# Refining a nanobody against a bacterial thioredoxin

The surface this nanobody covers lies on a thioredoxin from a Bacteroidota bacterium. It takes in an acidic stretch where a helix runs into a loop, a glycine-rich turn between two strands, and a hydrophobic face of the C-terminal helix. All structures and outcomes here are predicted by computation, and none has been tested in the laboratory.

Target sequence: MTKNMEMEKELLATVNDYQDLIEKEDAVLIYFYNDNCAPCLSLRPKVIDLIDGQFPKIKMVLSDSLAQPEVTAHFGAFSNPTLILFFGGREYRRESKYISIPQLAQTIERPYTMLFSN

Starting nanobody sequence: QVQLQESGGGLVQPGGSLRLSCAASGTTARLLYMGWYRQAPGKERELVASITVGGITEYAESVEGRFTISRDNVKNTLYLQMNSLKPEDTAMYYCRDILFDSWGQGTQVTVSS

Backbone model:
């Protein structure tokens, strides 16, 4: 099935926009990529599928690590890809470079289940 | 960063009640998943009760029906109401921010020797 080209996740504009989201939402995932990073582009739809399919209460947003250098610097997301998971306004986990979807799912599942699954 | 401070422990007779409090400070972050743990002399630290920011609770079998965990989301304060206390409830009680593995220093509960 060709997915309806899974709804594109939002890029925000400023460091404050990302920080406001992190503080507002119970769970946020920021995915850092750029168009020169083939692994980032290959992995991105798989992370989107995982979040939308198994962890829909996580608000996932994107950041282009080359187009948004202030955001990259603020979060220290200098490896590509990088993803950072936040709960309650605090960084819970980050993964860089060699990201396994099954391992990411395991990392998310326990806190997600404890917070949202009733 | 987050600092957890327990209070409300003390000496009580069997059948008595205590209410423990845990105040969080040092952060404006929301504490999404909190718990009470206890450690009796010579034993492993064990979960007593936990609660999410949404009010979902879990209890150890040994305290279910006697203890009630609750929280004030505005104050980021955690409570443990302990009723029908038994000598085997004697322990140091610790507050924990479970997701981030931050612990308080503990408050002693002693149920009459």

Residues are numbered sequentially along each chain, with no antibody numbering scheme. In the starting model, the binder's CDR1 loop meets target Glu23, Glu25, Asp26 and Gly88 and extends to Met114 and Leu115. CDR2 reaches target Asn118, while CDR3 lies across Phe87, Arg90, Glu91, Tyr92 and Pro111.

Each round makes one or two replacements in the parent, meaning the best design so far, and compares the variant with it.

## 1. Arg30→Lys and Leu99→Asn

The first variant combines Arg30→Lys in CDR1 with Leu99→Asn in CDR3, and its predicted affinity is far lower. In the parent, binder Arg30 forms a salt bridge with target Asp26 and hydrogen bonds to the backbone of Glu23, Glu25 and Gly88. Binder Leu99 nestles among target Phe87, Tyr92, Pro111 and Leu115.

The variant has no reliably modelled position on the target. Lysine keeps the charge but has fewer hydrogen-bond donors, and asparagine brings a polar amide to an oily patch, so either could contribute. The parent stays.

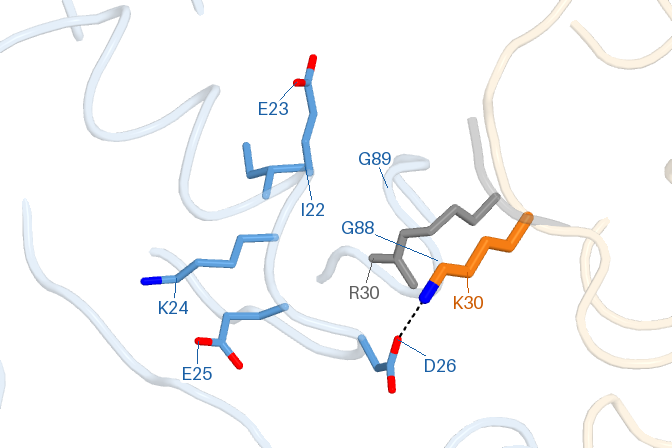
Binder Arg30→Lys near target Glu23, Glu25, Asp26 and Gly88, with the old side chain in gray, the new one in orange and target residues in blue. These views use one predicted model apiece and draw its polar contacts as dashes; some don't hold up in repeat predictions, and the text doesn't count them.

## 2. Arg30→Leu

On its own, Arg30→Leu is predicted to bind worse. Leucine can neither pair with target Asp26 nor donate side-chain hydrogen bonds, and it only grazes Gly88. The whole binder shifts: its Leu32 leaves target Asp26, its Leu99 leaves Phe87 and Leu115, and its Val2 comes to rest on Arg90.

This suggests that the arginine's polar network also holds neighboring hydrophobic contacts in register. Arg30 is retained.

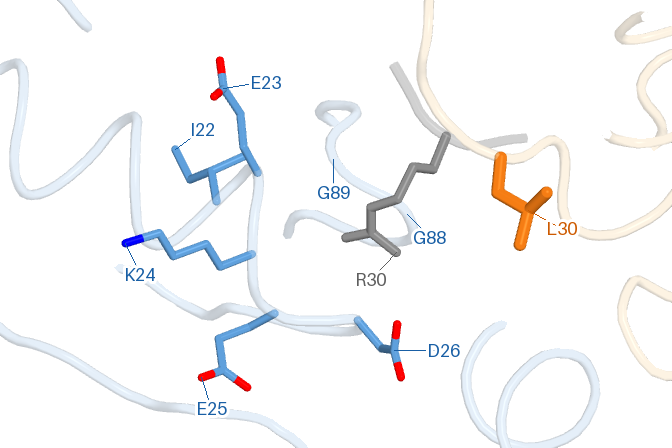
Binder Arg30→Leu beside target Glu23, Glu25, Asp26 and Gly88.

## 3. Ala29→Gly and Val53→Ser

The calculation favors Ala29→Gly in CDR1 together with Val53→Ser in CDR2. Binder Ala29 rests against target Arg90, whereas glycine only brushes Arg90 and Gly88. Position 53 has no lasting contact as either valine or serine.

Elsewhere, binder Ile98 gains a contact with target Met114, and binder Arg96 comes close to the similarly charged target Arg110. Glycine's flexibility may let the loops settle differently, but the contacts at the replaced positions do not explain the gain, and neither replacement can be credited alone. Both enter the new parent.

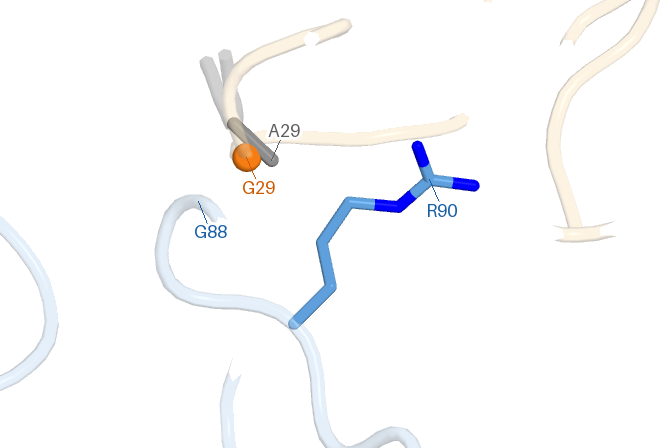
Binder Ala29→Gly next to target Gly88 and Arg90.

## 4. Asp97→His and Leu99→Arg

Two CDR3 replacements, Asp97→His and Leu99→Arg, are predicted to destabilize the complex greatly. The parent's Asp97 forms a salt bridge with target Arg90, and its Leu99 now lies against Phe87, Pro111, Met114 and Leu115.

No dependable binding mode emerges for the variant. Histidine removes the negative partner of Arg90, and arginine would put a charge among nonpolar side chains. Both are plausible costs, and neither replacement is kept.

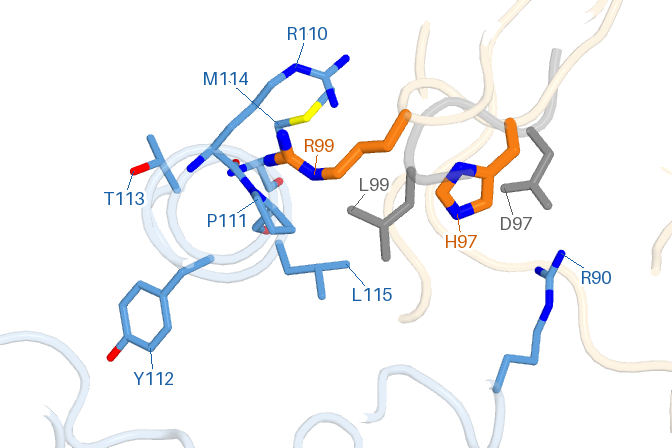
Binder Leu99→Arg and Asp97→His, laid onto the parent's pose, with target Arg90, Pro111, Met114 and Leu115.

## 5. Arg30→Glu and Leu32→Phe

With Arg30→Glu and Leu32→Phe in CDR1, the nanobody is predicted to bind much worse. Glutamate reverses the charge facing target Asp26 and cannot replace arginine's hydrogen bonds to the backbone. Binder Leu32 fits between target Asp26, Phe87, Gly88 and Leu115, where a ring might be too bulky.

Repulsion and crowding are both inferences, since the variant cannot be placed with confidence. The parent is unchanged.

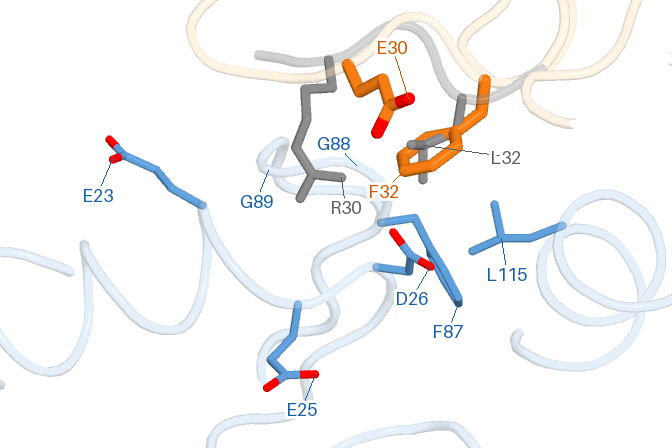
Binder Arg30→Glu and Leu32→Phe with target Glu25, Asp26, Phe87, Gly88 and Leu115.

## 6. Tyr33→Leu and Phe100→Ser

Predicted affinity falls sharply when Tyr33→Leu in CDR1 accompanies Phe100→Ser in CDR3. Leucine preserves the tyrosine's contact with target Met114. The parent's Phe100, however, spreads across target Phe87, Arg90, Glu91 and Tyr92, and serine keeps only a faint touch on Arg90.

Binder Thr52 gains contact with target Leu115, and binder Arg96 moves away from target Arg110. The lost aromatic packing is the likeliest cause of the drop, although this pair does not isolate it. The variant is set aside.

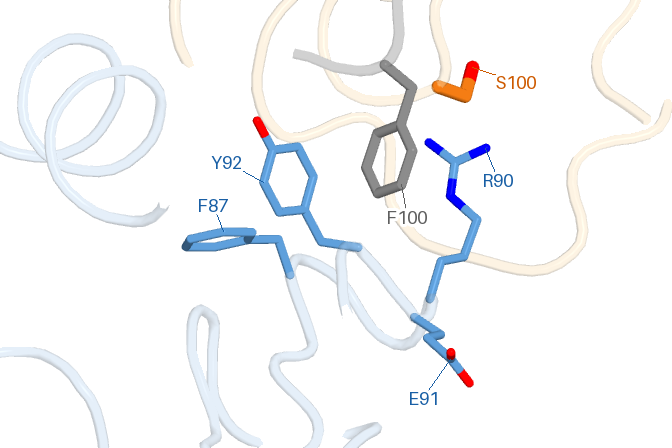
Binder Phe100→Ser facing target Phe87, Arg90, Glu91 and Tyr92.

## 7. Asp97→Tyr and Phe100→Gln

The pair Asp97→Tyr and Phe100→Gln is strongly disfavored by the calculation. In the parent, both binder positions engage target Arg90, one through charge and the other through packing. Tyrosine cannot supply the salt bridge, and glutamine offers a polar amide in place of a flat hydrophobic ring.

Disturbing both interactions may be why the variant finds no convincing placement. The parent stands.

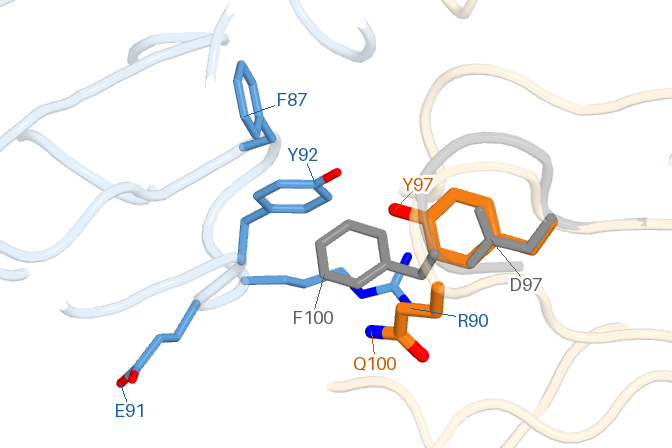
Binder Phe100→Gln and Asp97→Tyr, overlaid on the parent's pose, near target Phe87, Arg90, Glu91 and Tyr92.

## 8. Arg30→Lys and Tyr33→Phe

Arg30→Lys and Tyr33→Phe, both conservative replacements, give a lower predicted affinity. Binder Phe33 lies on target Met114 as the tyrosine does. Binder Lys30 keeps the salt bridge to target Asp26 and the backbone hydrogen bond with Gly88, but loses the bonds to the backbone of Glu23 and Glu25.

Positive charge therefore seems to be only part of arginine's role, as its branched guanidinium group can reach several acceptors at once. An effect of the missing tyrosine hydroxyl cannot be excluded. Neither replacement is adopted.

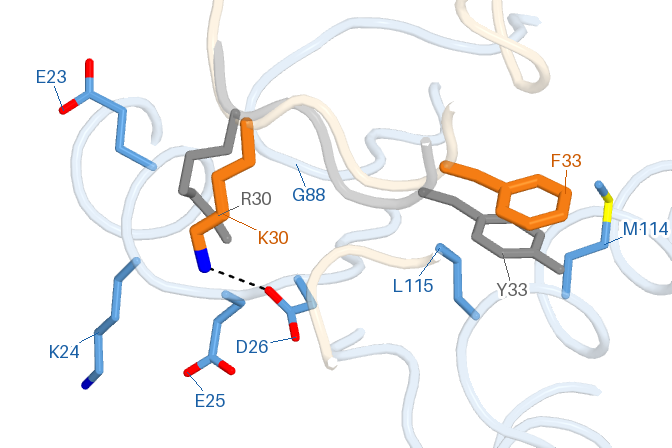
Binder Arg30→Lys and Tyr33→Phe with target Glu23, Glu25, Asp26 and Met114.

## 9. Thr27→Leu

The single CDR1 replacement Thr27→Leu is predicted to stabilize the complex. Threonine scarcely reaches target Arg90, while the longer leucine settles against it.

Arginine has a hydrocarbon stem as well as a charged tip, so it can accept a nonpolar neighbor while pairing with an acid such as binder Asp97. This added packing probably accounts for the gain. Leu27 joins the parent.

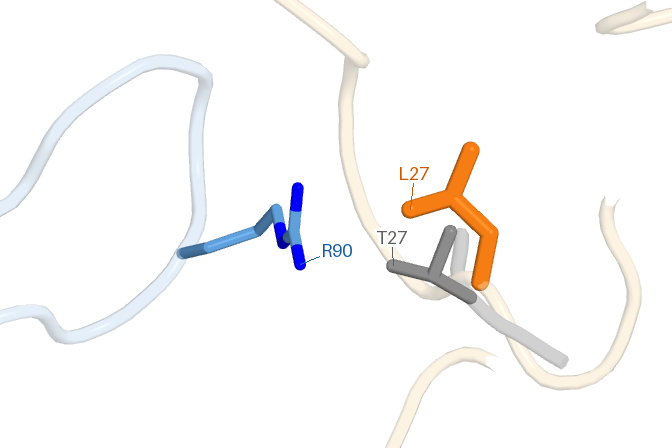
Binder Thr27→Leu alongside target Arg90.

## 10. Asp97→Glu and Phe100→Leu

A variant carrying Asp97→Glu and Phe100→Leu is predicted to bind far worse. Glutamate keeps the charge that pairs with target Arg90 but holds it farther out. Leucine remains hydrophobic but lacks the flat face that the parent presents to target Phe87, Arg90, Glu91 and Tyr92.

The model yields no trustworthy complex, suggesting that shape matters at one or both positions even when the chemical class is preserved. The parent is kept.

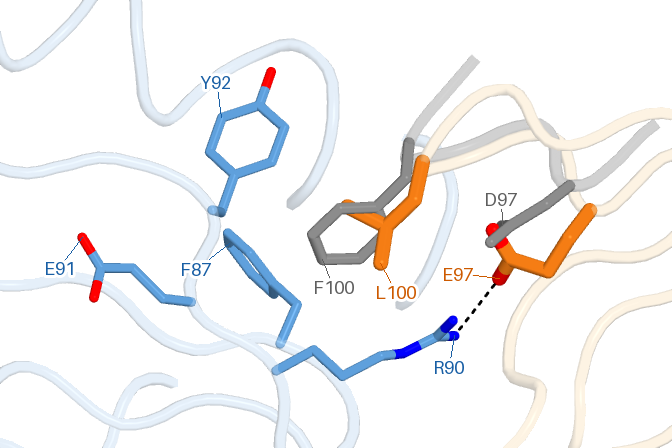
Binder Phe100→Leu and Asp97→Glu around target Phe87, Arg90, Glu91 and Tyr92.

## 11. Leu27→Ala and Ile56→Asn

Combining Leu27→Ala with Ile56→Asn in CDR2 lowers the predicted affinity. Binder Asn56 makes a hydrogen bond to target Asn118, which the isoleucine only skims in this parent. The short Ala27, meanwhile, loses contact with target Arg90.

A hydrogen bond at the end of the target chain probably competes with water and may not repay the lost packing. That reading agrees with round 9, though Asn56 is not tested alone. Leu27 and Ile56 remain.

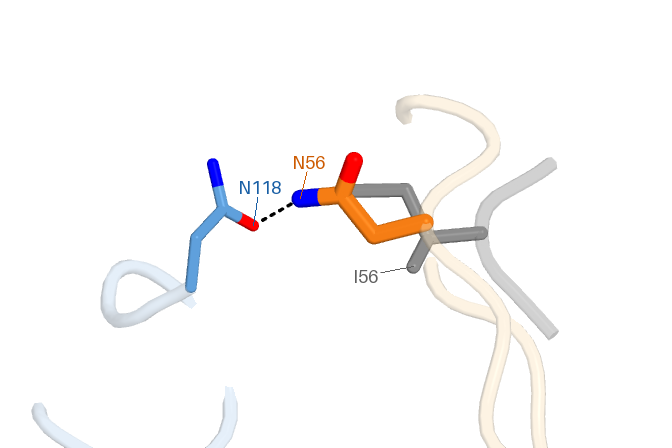
Binder Ile56→Asn beside target Asn118.

## 12. Tyr33→Val and Glu58→Asn

Predicted affinity is higher with Tyr33→Val and, in CDR2, Glu58→Asn. The parent's Tyr33 contacts target Met114, while the compact valine reaches both Met114 and Leu115. Binder Glu58 lightly touches target Asn118, and its replacement has no persistent contact.

A small branched side chain may fit this hydrophobic helix face more closely, but removing the charge at position 58 could also help. Both replacements are carried forward.

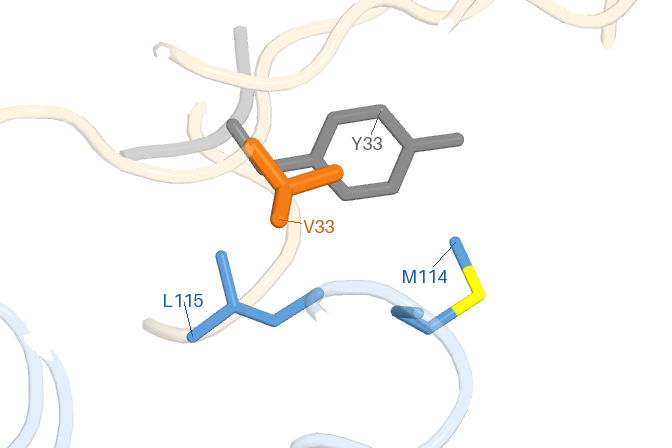
Binder Tyr33→Val against target Met114 and Leu115.

## 13. Leu32→Lys and Phe100→Tyr

The calculation heavily disfavors Leu32→Lys paired with Phe100→Tyr. Lysine could in principle pair with target Asp26, but it would also bring a charge to where binder Leu32 meets Phe87 and Leu115. Tyrosine preserves the ring at binder position 100 and adds a hydroxyl that needs room and a partner.

With no reliable structure for the variant, the two effects cannot be separated. The parent carries on.

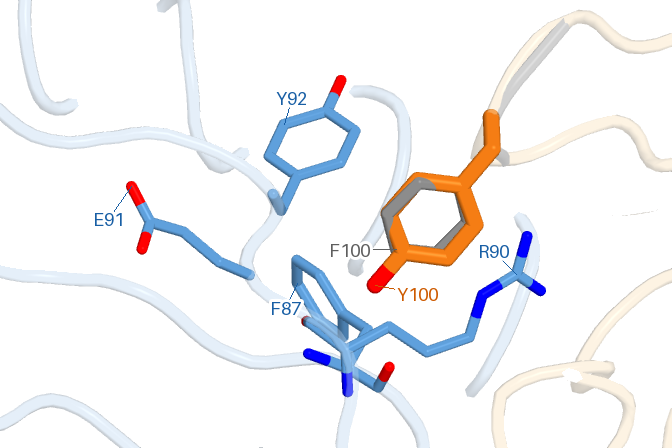
Binder Phe100→Tyr, superimposed on the parent's pose, with target Phe87, Arg90, Glu91 and Tyr92.

## 14. Phe100→Asn

Phe100→Asn, made alone, is predicted to destabilize the complex severely. Asparagine still contacts target Arg90 but gives up Phe87, Glu91 and Tyr92. Binder Leu27 also loses its hold on Arg90.

This round isolates position 100 and supports the suspicion raised in round 6. The ring appears to cover the target's strands and help organize the packing around Arg90. Phe100 is retained.

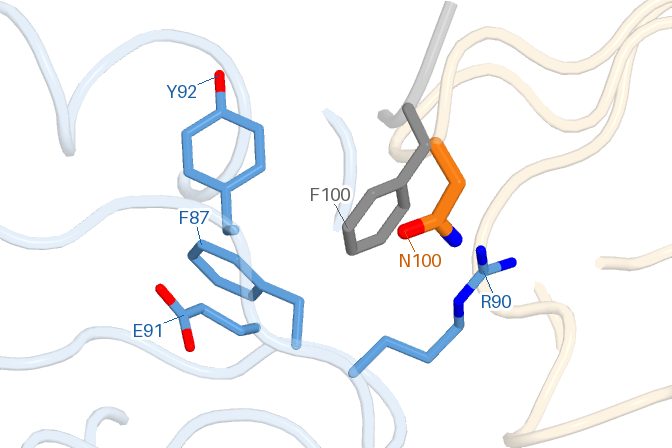
Binder Phe100→Asn opposite target Phe87, Arg90, Glu91 and Tyr92.

## 15. Leu31→Tyr

With Leu31→Tyr in CDR1, the binder is predicted to bind worse. Both side chains make only glancing contact with target Arg90, so the interface contacts do not explain the difference. The larger ring may affect the shape of the loop itself. Leu31 stays.

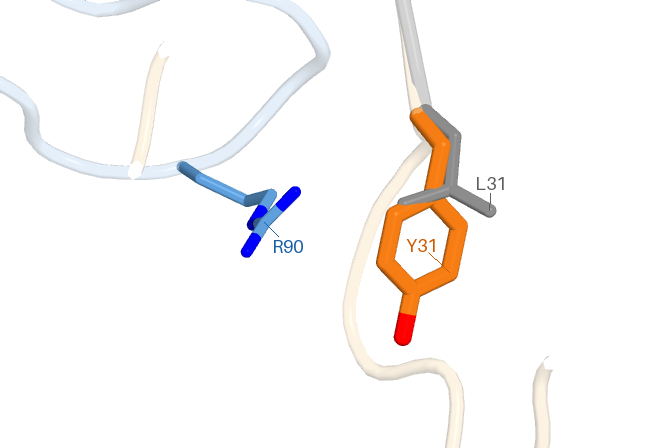
Binder Leu31→Tyr near target Arg90.

## 16. Gly29→Phe and Arg30→Lys

Together, Gly29→Phe and Arg30→Lys are disfavored by the calculation. Binder Phe29 leans on target Arg90, which glycine hardly reaches, but binder Leu27 loses its contact there. The ring thus seems to exchange one contact for another.

As in round 8, Lys30 keeps its links to target Asp26 and Gly88 while giving up the backbone of Glu23 and Glu25. Either replacement could be responsible, and both are dropped.

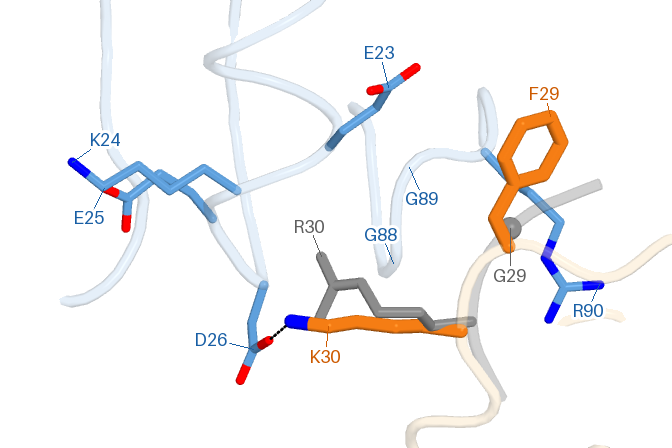
Binder Arg30→Lys and Gly29→Phe with target Glu23, Glu25, Asp26, Gly88 and Arg90.

## 17. Thr52→Tyr and Asp97→Trp

Introducing Thr52→Tyr in CDR2 and Asp97→Trp makes the predicted affinity much lower. The parent's Thr52 sits at the fringe of target Met114 and Leu115, where a ring could either add contact or collide. Tryptophan removes the salt bridge with target Arg90 and adds considerable bulk.

The variant's placement is too uncertain to show which matters more. The parent does not change.

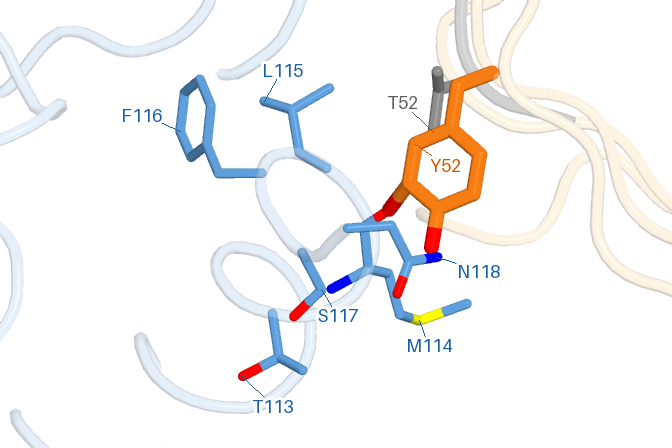
Binder Thr52→Tyr beside target Met114, Leu115 and Asn118.

## 18. Arg30→Thr and Phe100→Trp

Arg30→Thr combined with Phe100→Trp is predicted to bind much worse. Threonine is short and uncharged, a poor substitute for arginine's network with target Glu23, Glu25 and Asp26. Tryptophan is aromatic but may overfill the space beside target Phe87 and Tyr92.

No credible binding arrangement appears. Since removing Arg30 is already unfavorable in round 2, this pair says little about tryptophan itself. The parent is retained.

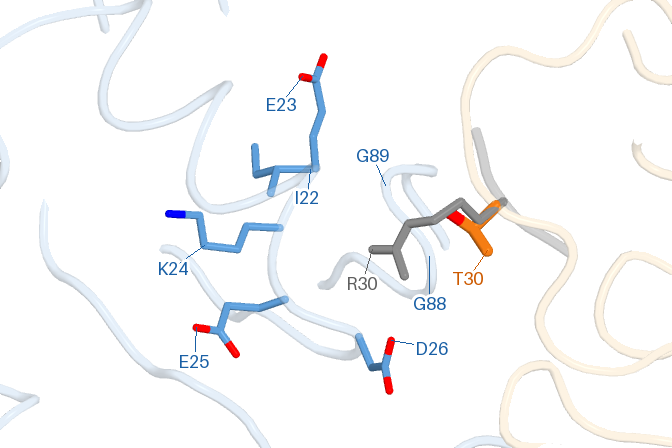
Binder Arg30→Thr near target Glu23, Glu25, Asp26 and Gly88.

## What the predictions favor on this target

The best design is the parent formed in round 12, carrying Thr27→Leu, Ala29→Gly, Tyr33→Val, Val53→Ser and Glu58→Asn. Its interface is modelled with confidence, and it is predicted to bind far better than the starting nanobody.

Final nanobody sequence: QVQLQESGGGLVQPGGSLRLSCAASGLTGRLLVMGWYRQAPGKERELVASITSGGITNYAESVEGRFTISRDNVKNTLYLQMNSLKPEDTAMYYCRDILFDSWGQGTQVTVSS

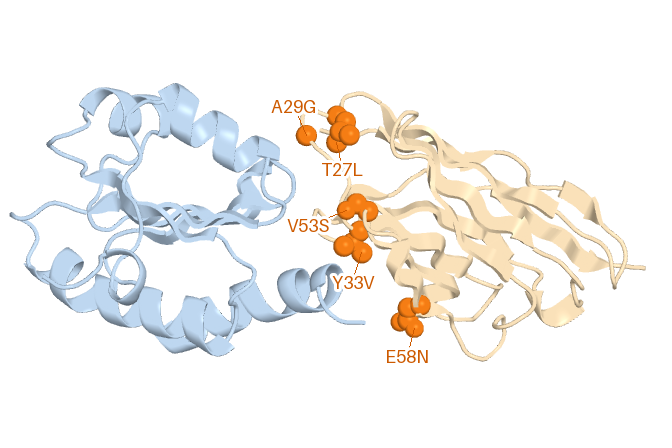
The final complex, with the target in pale blue, the binder in pale orange and side chains that differ from the start as orange spheres.

The predictions favor arginine at binder position 30, pairing with target Asp26 and hydrogen bonding to the nearby backbone, and phenylalanine at position 100, covering target Phe87, Arg90, Glu91 and Tyr92. Replacing either alone lowers predicted affinity. Around target Arg90, they favor leucine at binder position 27 for packing and aspartate at 97 for a salt bridge.

The hydrophobic patch of target Phe87, Pro111, Met114 and Leu115 is served by aliphatic side chains: binder Leu32, Val33, Ile98 and Leu99. Every variant that replaces Leu32, Asp97 or Leu99 is strongly disfavored, but each carries a second replacement, so their individual importance is less certain.

The calculations argue against charged or polar groups on that patch, against small polar residues at binder position 100, and against treating lysine as equivalent to Arg30. They also give no support to added rings at binder positions 29, 31 or 52. What they favor is keeping the central interactions intact and adjusting the fit around them.